The target was a nucleotidyltransferase from Bradymonadales: MQVAQDQIVKKVLARQSYPMLFASVVGSHLYGFPSFDSDHDIRGAHVLPLENVVGLYNERETLELFEHMDGEKIDFVSHDVHKYFTLLLKRNTNVLEQIFSPLVHHRTAYFDELREIAGECITSNHGHAYRGFAQKIWAVFEKQRKLKPLLYVFRTLLTGMYLMETGEVEANIMRLNHRYRLPYLGDLIALKLHGSEETLMEDADMSFYEGEFRRLMRQLDDARFHSDLPEEPRGKPELHDLLVRLRLEYGG

The starting binder was a nanobody (VHH): QVQLQESGGGLVQAGGSLRLSCTYSGQDFIILAMGWFRQAPGKERETVATILTRSGSTQYADAVKGRFTISRDNAKDTVYLEMNSLKPEDTAVYYCASQAVDRDFIPQINWGQGTQVTVSS

Residues are numbered sequentially along each chain, not by an antibody scheme. No binding was measured, and every structure and outcome here is a computed prediction.

At the site, target Phe36 sat among binder Ala33, Phe37, Thr50, Ala97, Gln99, Ile109 and Trp111. The binder's CDR2 met a target helix bearing Ala190, Leu193 and His194. Its CDR3 lay across target Gly32 and Pro34 and reached two further target patches, one at Pro102 and Leu103, the other running from Asn172 to His178. Each design added swaps to the incumbent, the best binder so far.

The first design swapped isoleucine 51 to glutamine and isoleucine 106 to aspartate, which was predicted to weaken binding. In CDR3, Ile106 had rested against target Pro102 and Leu103, whereas Asp106 formed a salt bridge with target Arg175. Binder position 51 stayed peripheral. The new charge pair may not have repaid the lost hydrophobic contact.

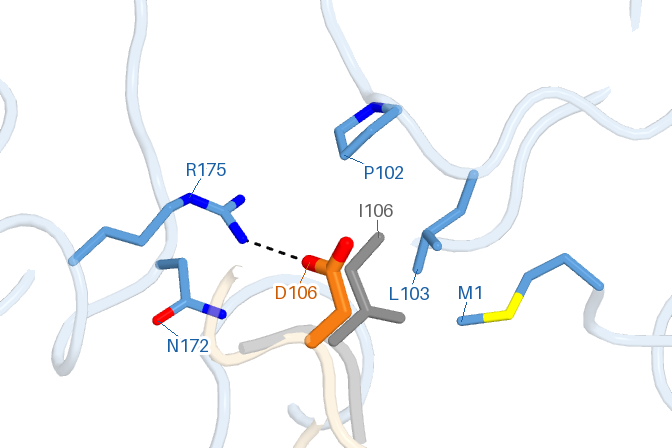
Isoleucine 106 to aspartate near target Pro102, Leu103 and Arg175, with the old side chain gray, the new one orange and target residues blue. Only one of the repeated predictions is pictured each time, with dashes for its possible hydrogen bonds; the text counts only contacts that most of the models share.

For threonine 58 to aspartate, valine 101 to leucine and proline 107 to serine, the computed verdict was strongly detrimental. Binder position 58 still only grazed target His194, and Leu101 kept the contact with target Met174. Ser107 stayed on target Gly32 and Pro34 but lost His29. Removing the rigid proline ring may also have loosened CDR3.

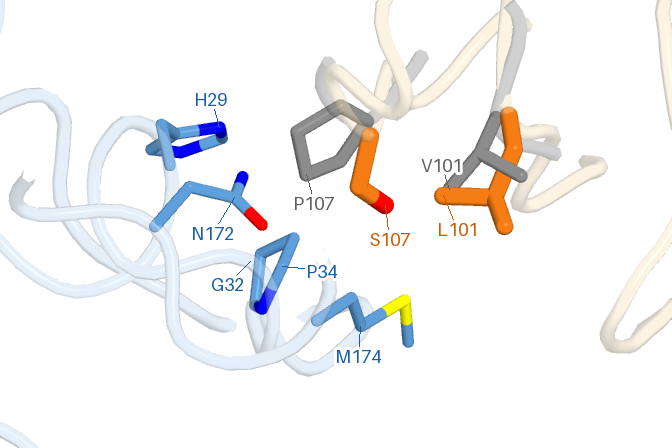
Proline 107 to serine and valine 101 to leucine, with target His29, Gly32, Pro34 and Met174.

Carrying leucine 32 to tryptophan, alanine 97 to proline and proline 107 to arginine, the binder was expected to attach less firmly. In CDR1, position 32 moved from target Leu193 to Met174, while Pro97 stayed against target Phe36. Arg107 gave up target His29, reached Leu193 and hydrogen-bonded to the Gly32 backbone. Adding one proline and removing another may have disturbed the loop more than the new contacts helped.

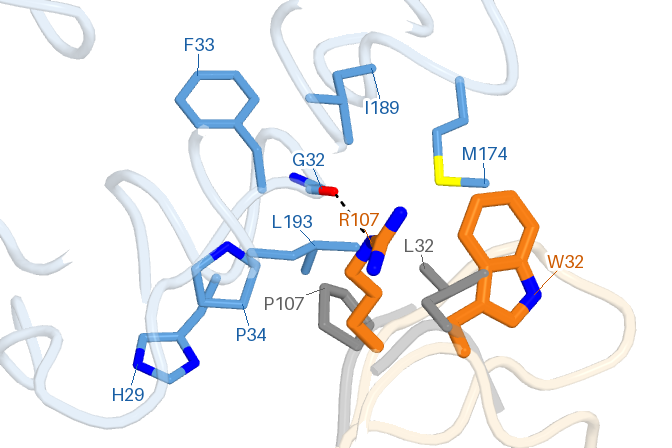
Proline 107 to arginine and leucine 32 to tryptophan, with target Gly32, Pro34, Met174 and Leu193.

The design with isoleucine 51 to tyrosine, leucine 52 to methionine and threonine 58 to asparagine showed much poorer predicted binding. These CDR2 positions kept their contacts, with Met52 covering target Ala190, Leu193 and His194. Elsewhere, binder Ser57 lost its hydrogen bond to target His194 and Ile106 left target Leu103, though these changes hardly explained so large a drop.

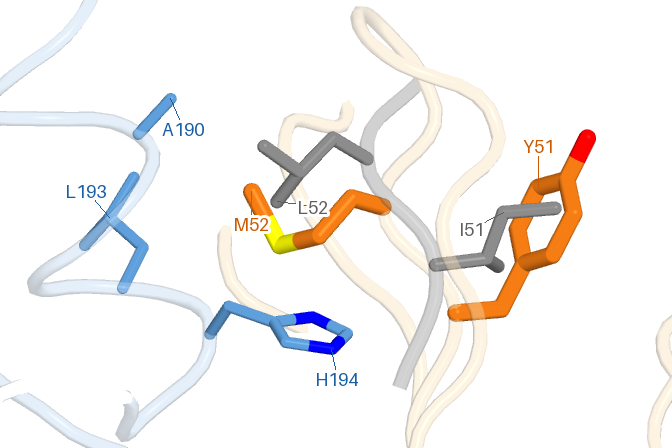
Leucine 52 to methionine and isoleucine 51 to tyrosine, with target Ala190, Leu193 and His194.

Leucine 52 to glutamate, threonine 58 to serine and phenylalanine 105 to tyrosine made a design to drop, modelled to bind worse. Glu52 lost target Leu193, and Tyr105 in CDR3 lost target His178, while Ser58 remained marginal. A carboxylate plausibly suited the partly hydrophobic helix face less well than leucine had.

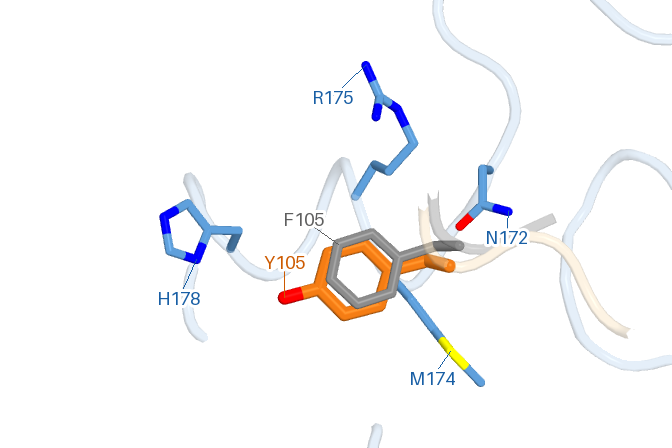
Phenylalanine 105 to tyrosine, with target Asn172, Met174, Arg175 and His178.

Swapping leucine 52 to methionine and phenylalanine 105 to glutamine weakened predicted binding. Gln105 retained all of phenylalanine's partners, but Met52 slipped off target Leu193, and the hydrogen bond from binder Ser57 disappeared. A polar amide may have been a poorer cover for target Met174.

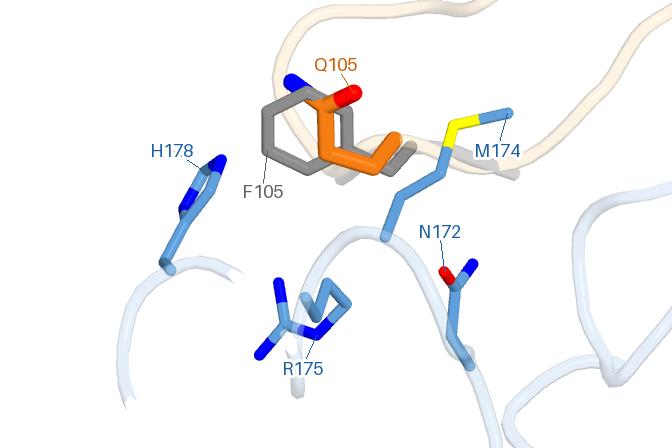
Phenylalanine 105 to glutamine, with target Asn172, Met174, Arg175 and His178.

The modelled verdict on threonine 50 to histidine, glutamine 59 to threonine and glutamine 108 to tyrosine was severely detrimental. Thr50 had touched target Phe36 and hydrogen-bonded to His194, Gln59 had hydrogen-bonded to target Ser196, and Gln108 had skimmed the target's N-terminus. The new binder could not be placed reliably, so crowding by His50 was only a possibility.

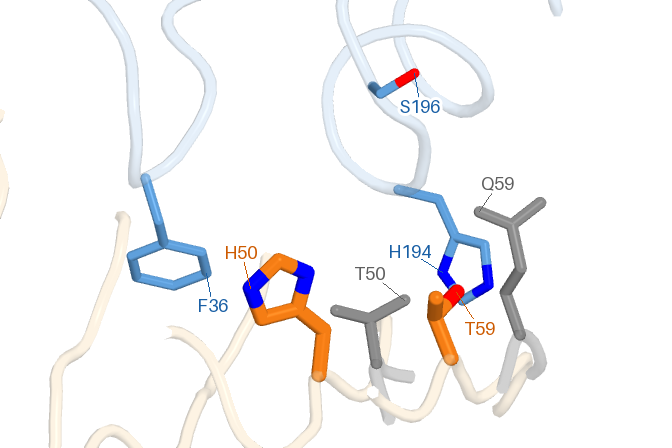
Threonine 50 to histidine and glutamine 59 to threonine, with target Phe36, His194 and Ser196.

With alanine 33 to isoleucine and methionine 34 to leucine, the binder was predicted to hold more firmly, and it replaced the start as the incumbent. In CDR1, Ala33 had met only target Phe36, whereas Ile33 also reached Leu193 and His194. Binder Leu34 made no lasting contact, and Thr50, Gln99 and Val101 each shed one. The larger Ile33 may have filled a gap, although an internal effect of Leu34 was also possible.

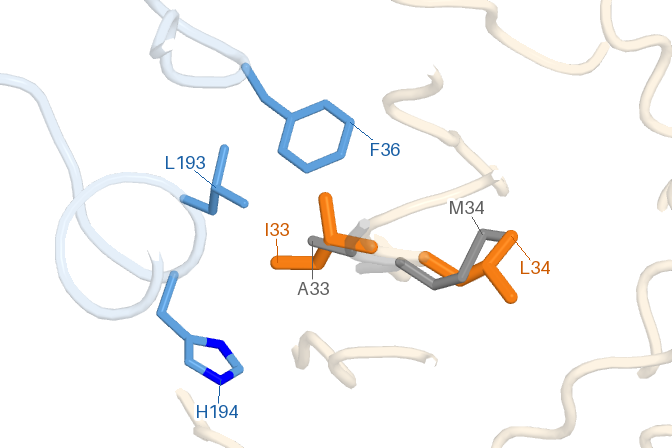
Alanine 33 to isoleucine and methionine 34 to leucine, with target Phe36, Leu193 and His194.

A design combining isoleucine 33 to methionine, isoleucine 106 to threonine and asparagine 110 to aspartate showed far poorer computed binding. Met33 kept the same partners, but Asp110 lost asparagine's hydrogen bond to the backbone of target Met1. Thr106 abandoned target Pro102 and Leu103 for a hydrogen bond to Arg175. This echoed Asp106 and suggested that the position preferred a hydrophobic side chain.

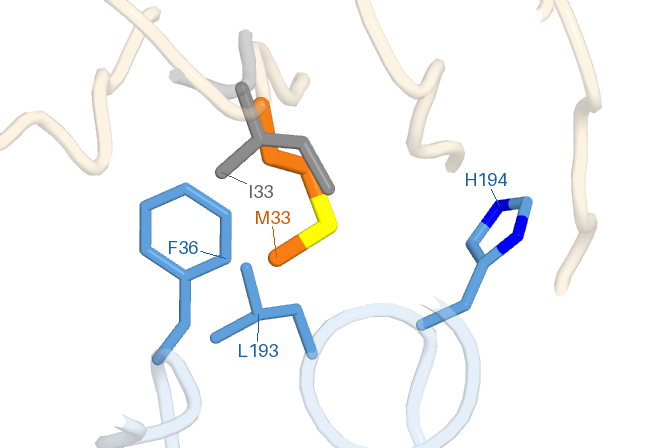
Isoleucine 33 to methionine, with target Phe36, Leu193 and His194.

Threonine 58 to valine, glutamine 59 to lysine and glutamine 99 to asparagine brought no real predicted gain or loss, so the incumbent stayed. Val58 and Lys59 met target His194 much as their predecessors had. In CDR3, the shorter Asn99 no longer leaned on target Pro34, but preserved the hydrogen bond to its backbone and the contact with Phe36.

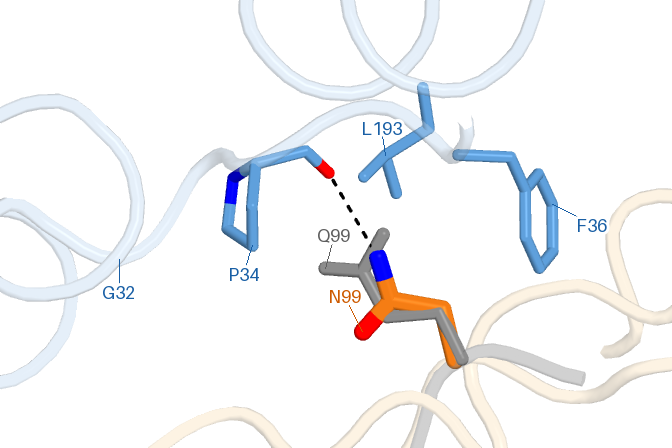
Glutamine 99 to asparagine, with target Pro34, Phe36 and Leu193.

Swapping leucine 32 to glutamine, glutamine 99 to asparagine and aspartate 104 to asparagine strengthened predicted binding, and all three entered the incumbent. Gln32 still lay against target Leu193, and Asn99 behaved as in the previous design. Asn104 gave up a salt bridge with target Arg175. The contacts did not explain the gain, but that bridge was apparently dispensable.

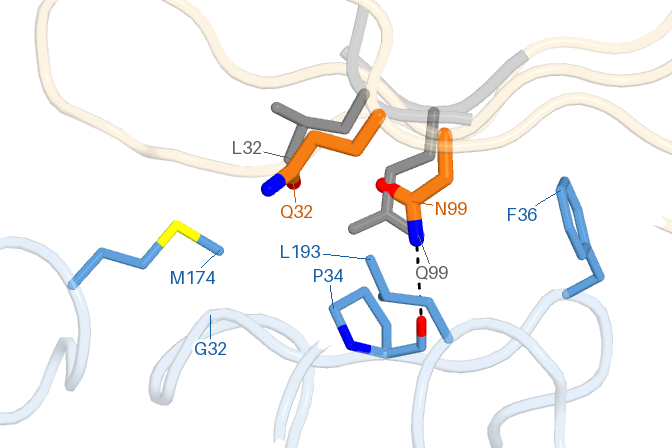
Glutamine 99 to asparagine and leucine 32 to glutamine, with target Pro34, Phe36 and Leu193.

For glutamine 32 to leucine, isoleucine 33 to alanine and asparagine 99 to histidine, the computed effect was inconsequential, and the incumbent remained. Leu32 added target Met174, while Ala33 lost target His194. His99 kept the backbone hydrogen bond and spread onto target Pro34 and Leu193, perhaps compensating for the smaller alanine.

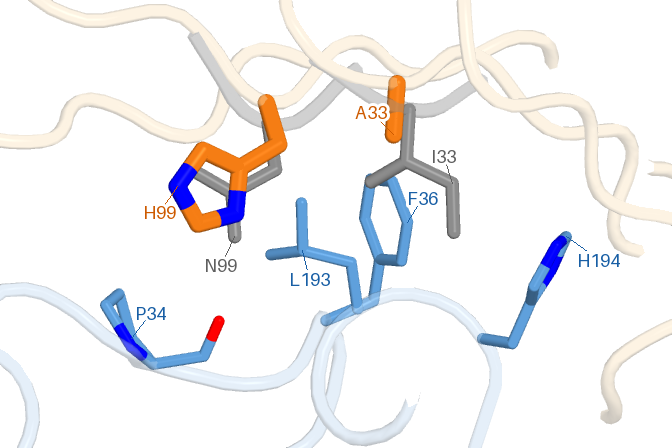
Asparagine 99 to histidine and isoleucine 33 to alanine, with target Pro34, Phe36, Leu193 and His194.

Carrying isoleucine 51 to valine and proline 107 to leucine, the binder was expected to attach far less firmly. Val51 lay away from the target. Leu107 exchanged target His29 for Met174 and Leu193, while binder Ser57, Ile106 and Ile109 each lost a contact. The nearby losses fitted the idea that proline held CDR3 in shape.

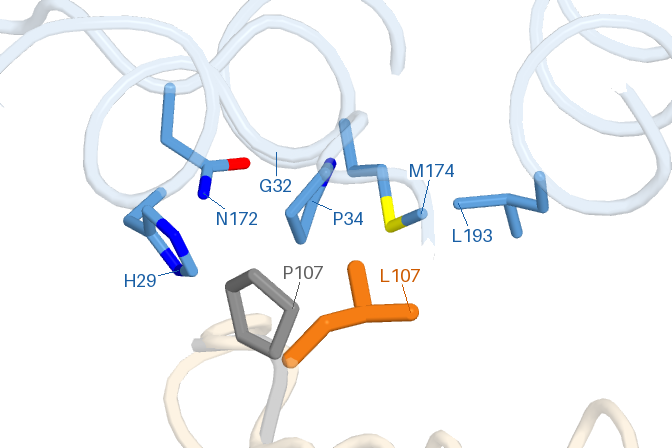
Proline 107 to leucine, with target His29, Gly32, Pro34, Met174 and Leu193.

The design with glutamine 32 to valine, isoleucine 33 to alanine and phenylalanine 105 to leucine showed better predicted binding and became the incumbent. Val32 kept target Leu193, which Ala33 released, and Leu105 retained target Asn172, Met174 and Arg175. Binder Thr50 regained target Phe36, and Thr50 and Asn99 added hydrogen bonds to the target backbone at His194 and Leu193, respectively. Smaller side chains may have let the binder settle closer, outweighing the loss of its Ser57 hydrogen bonds and its contact with target His29.

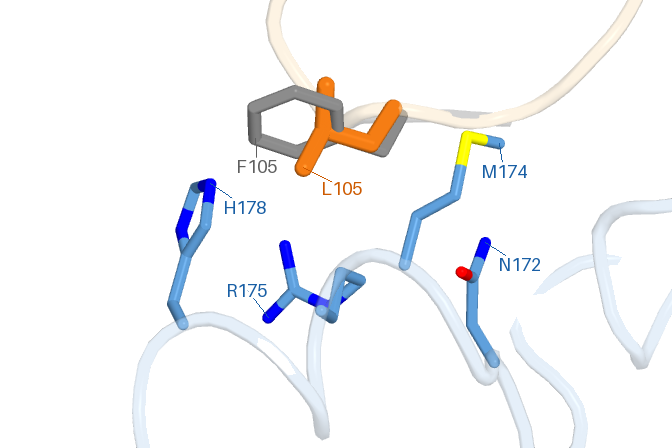
Phenylalanine 105 to leucine, with target Asn172, Met174, Arg175 and His178.

Threonine 50 to aspartate, serine 57 to alanine and proline 107 to phenylalanine gave a design to discard, modelled to bind far worse. Asp50 still hydrogen-bonded to target His194 but lost the bond to its backbone, along with the packing against it and Phe36. Phe107 reached target Leu193, which Asn99 let go, and Ala57 stayed marginal. A charge beside target Phe36, the missing proline, or both could have been responsible.

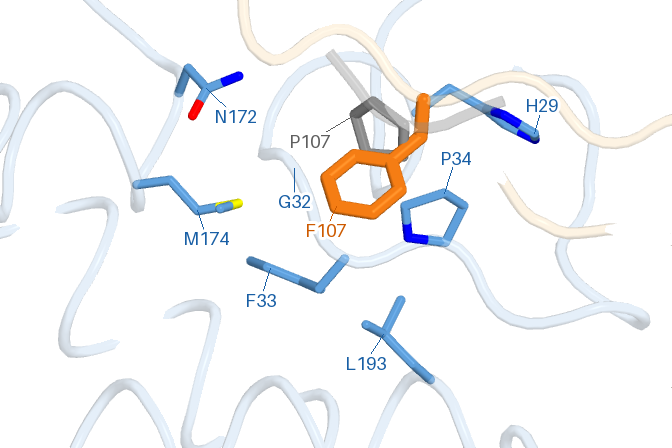
Proline 107 to phenylalanine, with target Gly32, Pro34, Met174 and Leu193.

Swapping asparagine 99 to valine, arginine 103 to serine and leucine 105 to phenylalanine greatly weakened predicted binding. Binder position 103 had no stable partner either way, and Phe105 added target His178. Val99 still touched target Phe36 and Leu193, but its nonpolar side chain could not hydrogen-bond to the backbone of Pro34 or Leu193. That seemed the likeliest cost, since earlier incumbents had tolerated Phe105.

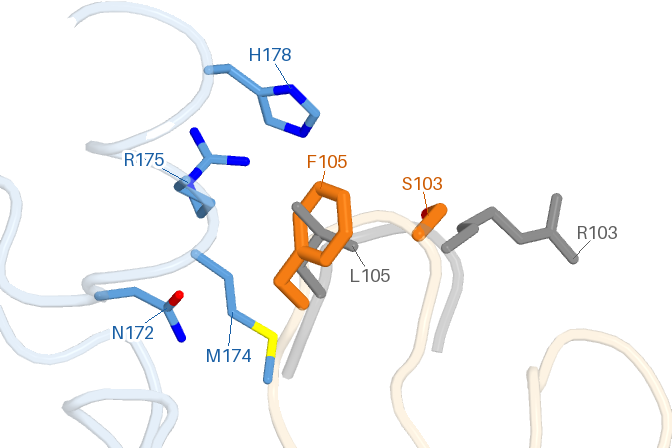
Leucine 105 to phenylalanine and arginine 103 to serine, with target Met174, Arg175 and His178.

On threonine 50 to glutamate, serine 98 to methionine and asparagine 99 to threonine, the computed verdict was strongly detrimental. Ser98 had only brushed target Phe36, but Thr50 and Asn99 had both pressed against it and hydrogen-bonded to the target backbone. No dependable binding arrangement emerged, so the loss of those anchors could only be inferred.

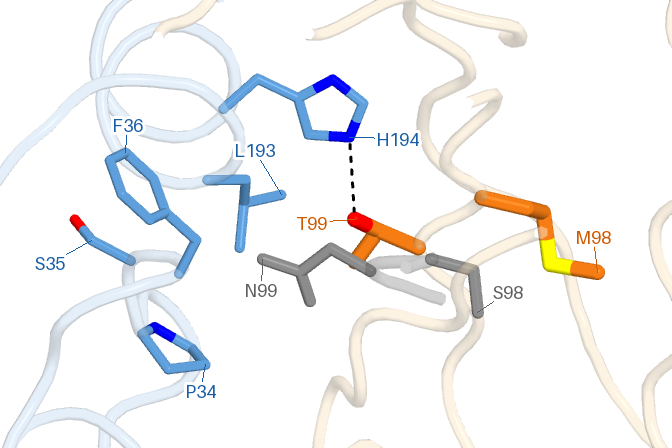
Asparagine 99 to threonine and serine 98 to methionine, with target Pro34, Phe36 and Leu193.

The best design overall, predicted to bind far better than the start, carried leucine 32 to valine, methionine 34 to leucine, glutamine 99 to asparagine, aspartate 104 to asparagine and phenylalanine 105 to leucine: QVQLQESGGGLVQAGGSLRLSCTYSGQDFIIVALGWFRQAPGKERETVATILTRSGSTQYADAVKGRFTISRDNAKDTVYLEMNSLKPEDTAVYYCASNAVDRNLIPQINWGQGTQVTVSS

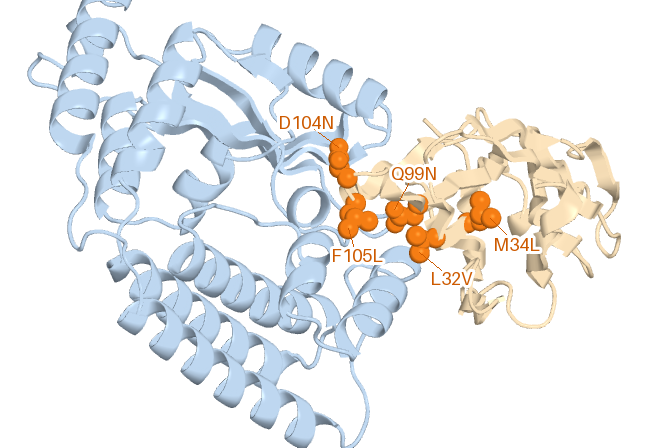
The final complex, with the target pale blue, the binder pale orange and side chains that differ from the start as orange spheres.

The predictions favored a binder that surrounded target Phe36 with Ala33, Phe37, Ala97 and Ile109, and set uncharged hydrogen-bonding side chains beside it. Binder Thr50 served this role toward target His194, and position 99 toward the backbone of target Pro34, where asparagine, glutamine and histidine all made the bond. They also favored hydrophobic cover, with binder Leu52 on the helix at target Ala190, Leu105 on target Met174 and Ile106 on target Pro102, together with Pro107 over target Gly32 and Pro34. Binder positions 32 and 33 were more permissive.

Because swaps always came in groups, no single effect was isolated. Still, the predictions argued against replacing binder Pro107, putting bulk or charge at 50, removing the hydrogen bond donor at 99, or making 52, 105 or 106 more polar, even when a new salt bridge resulted.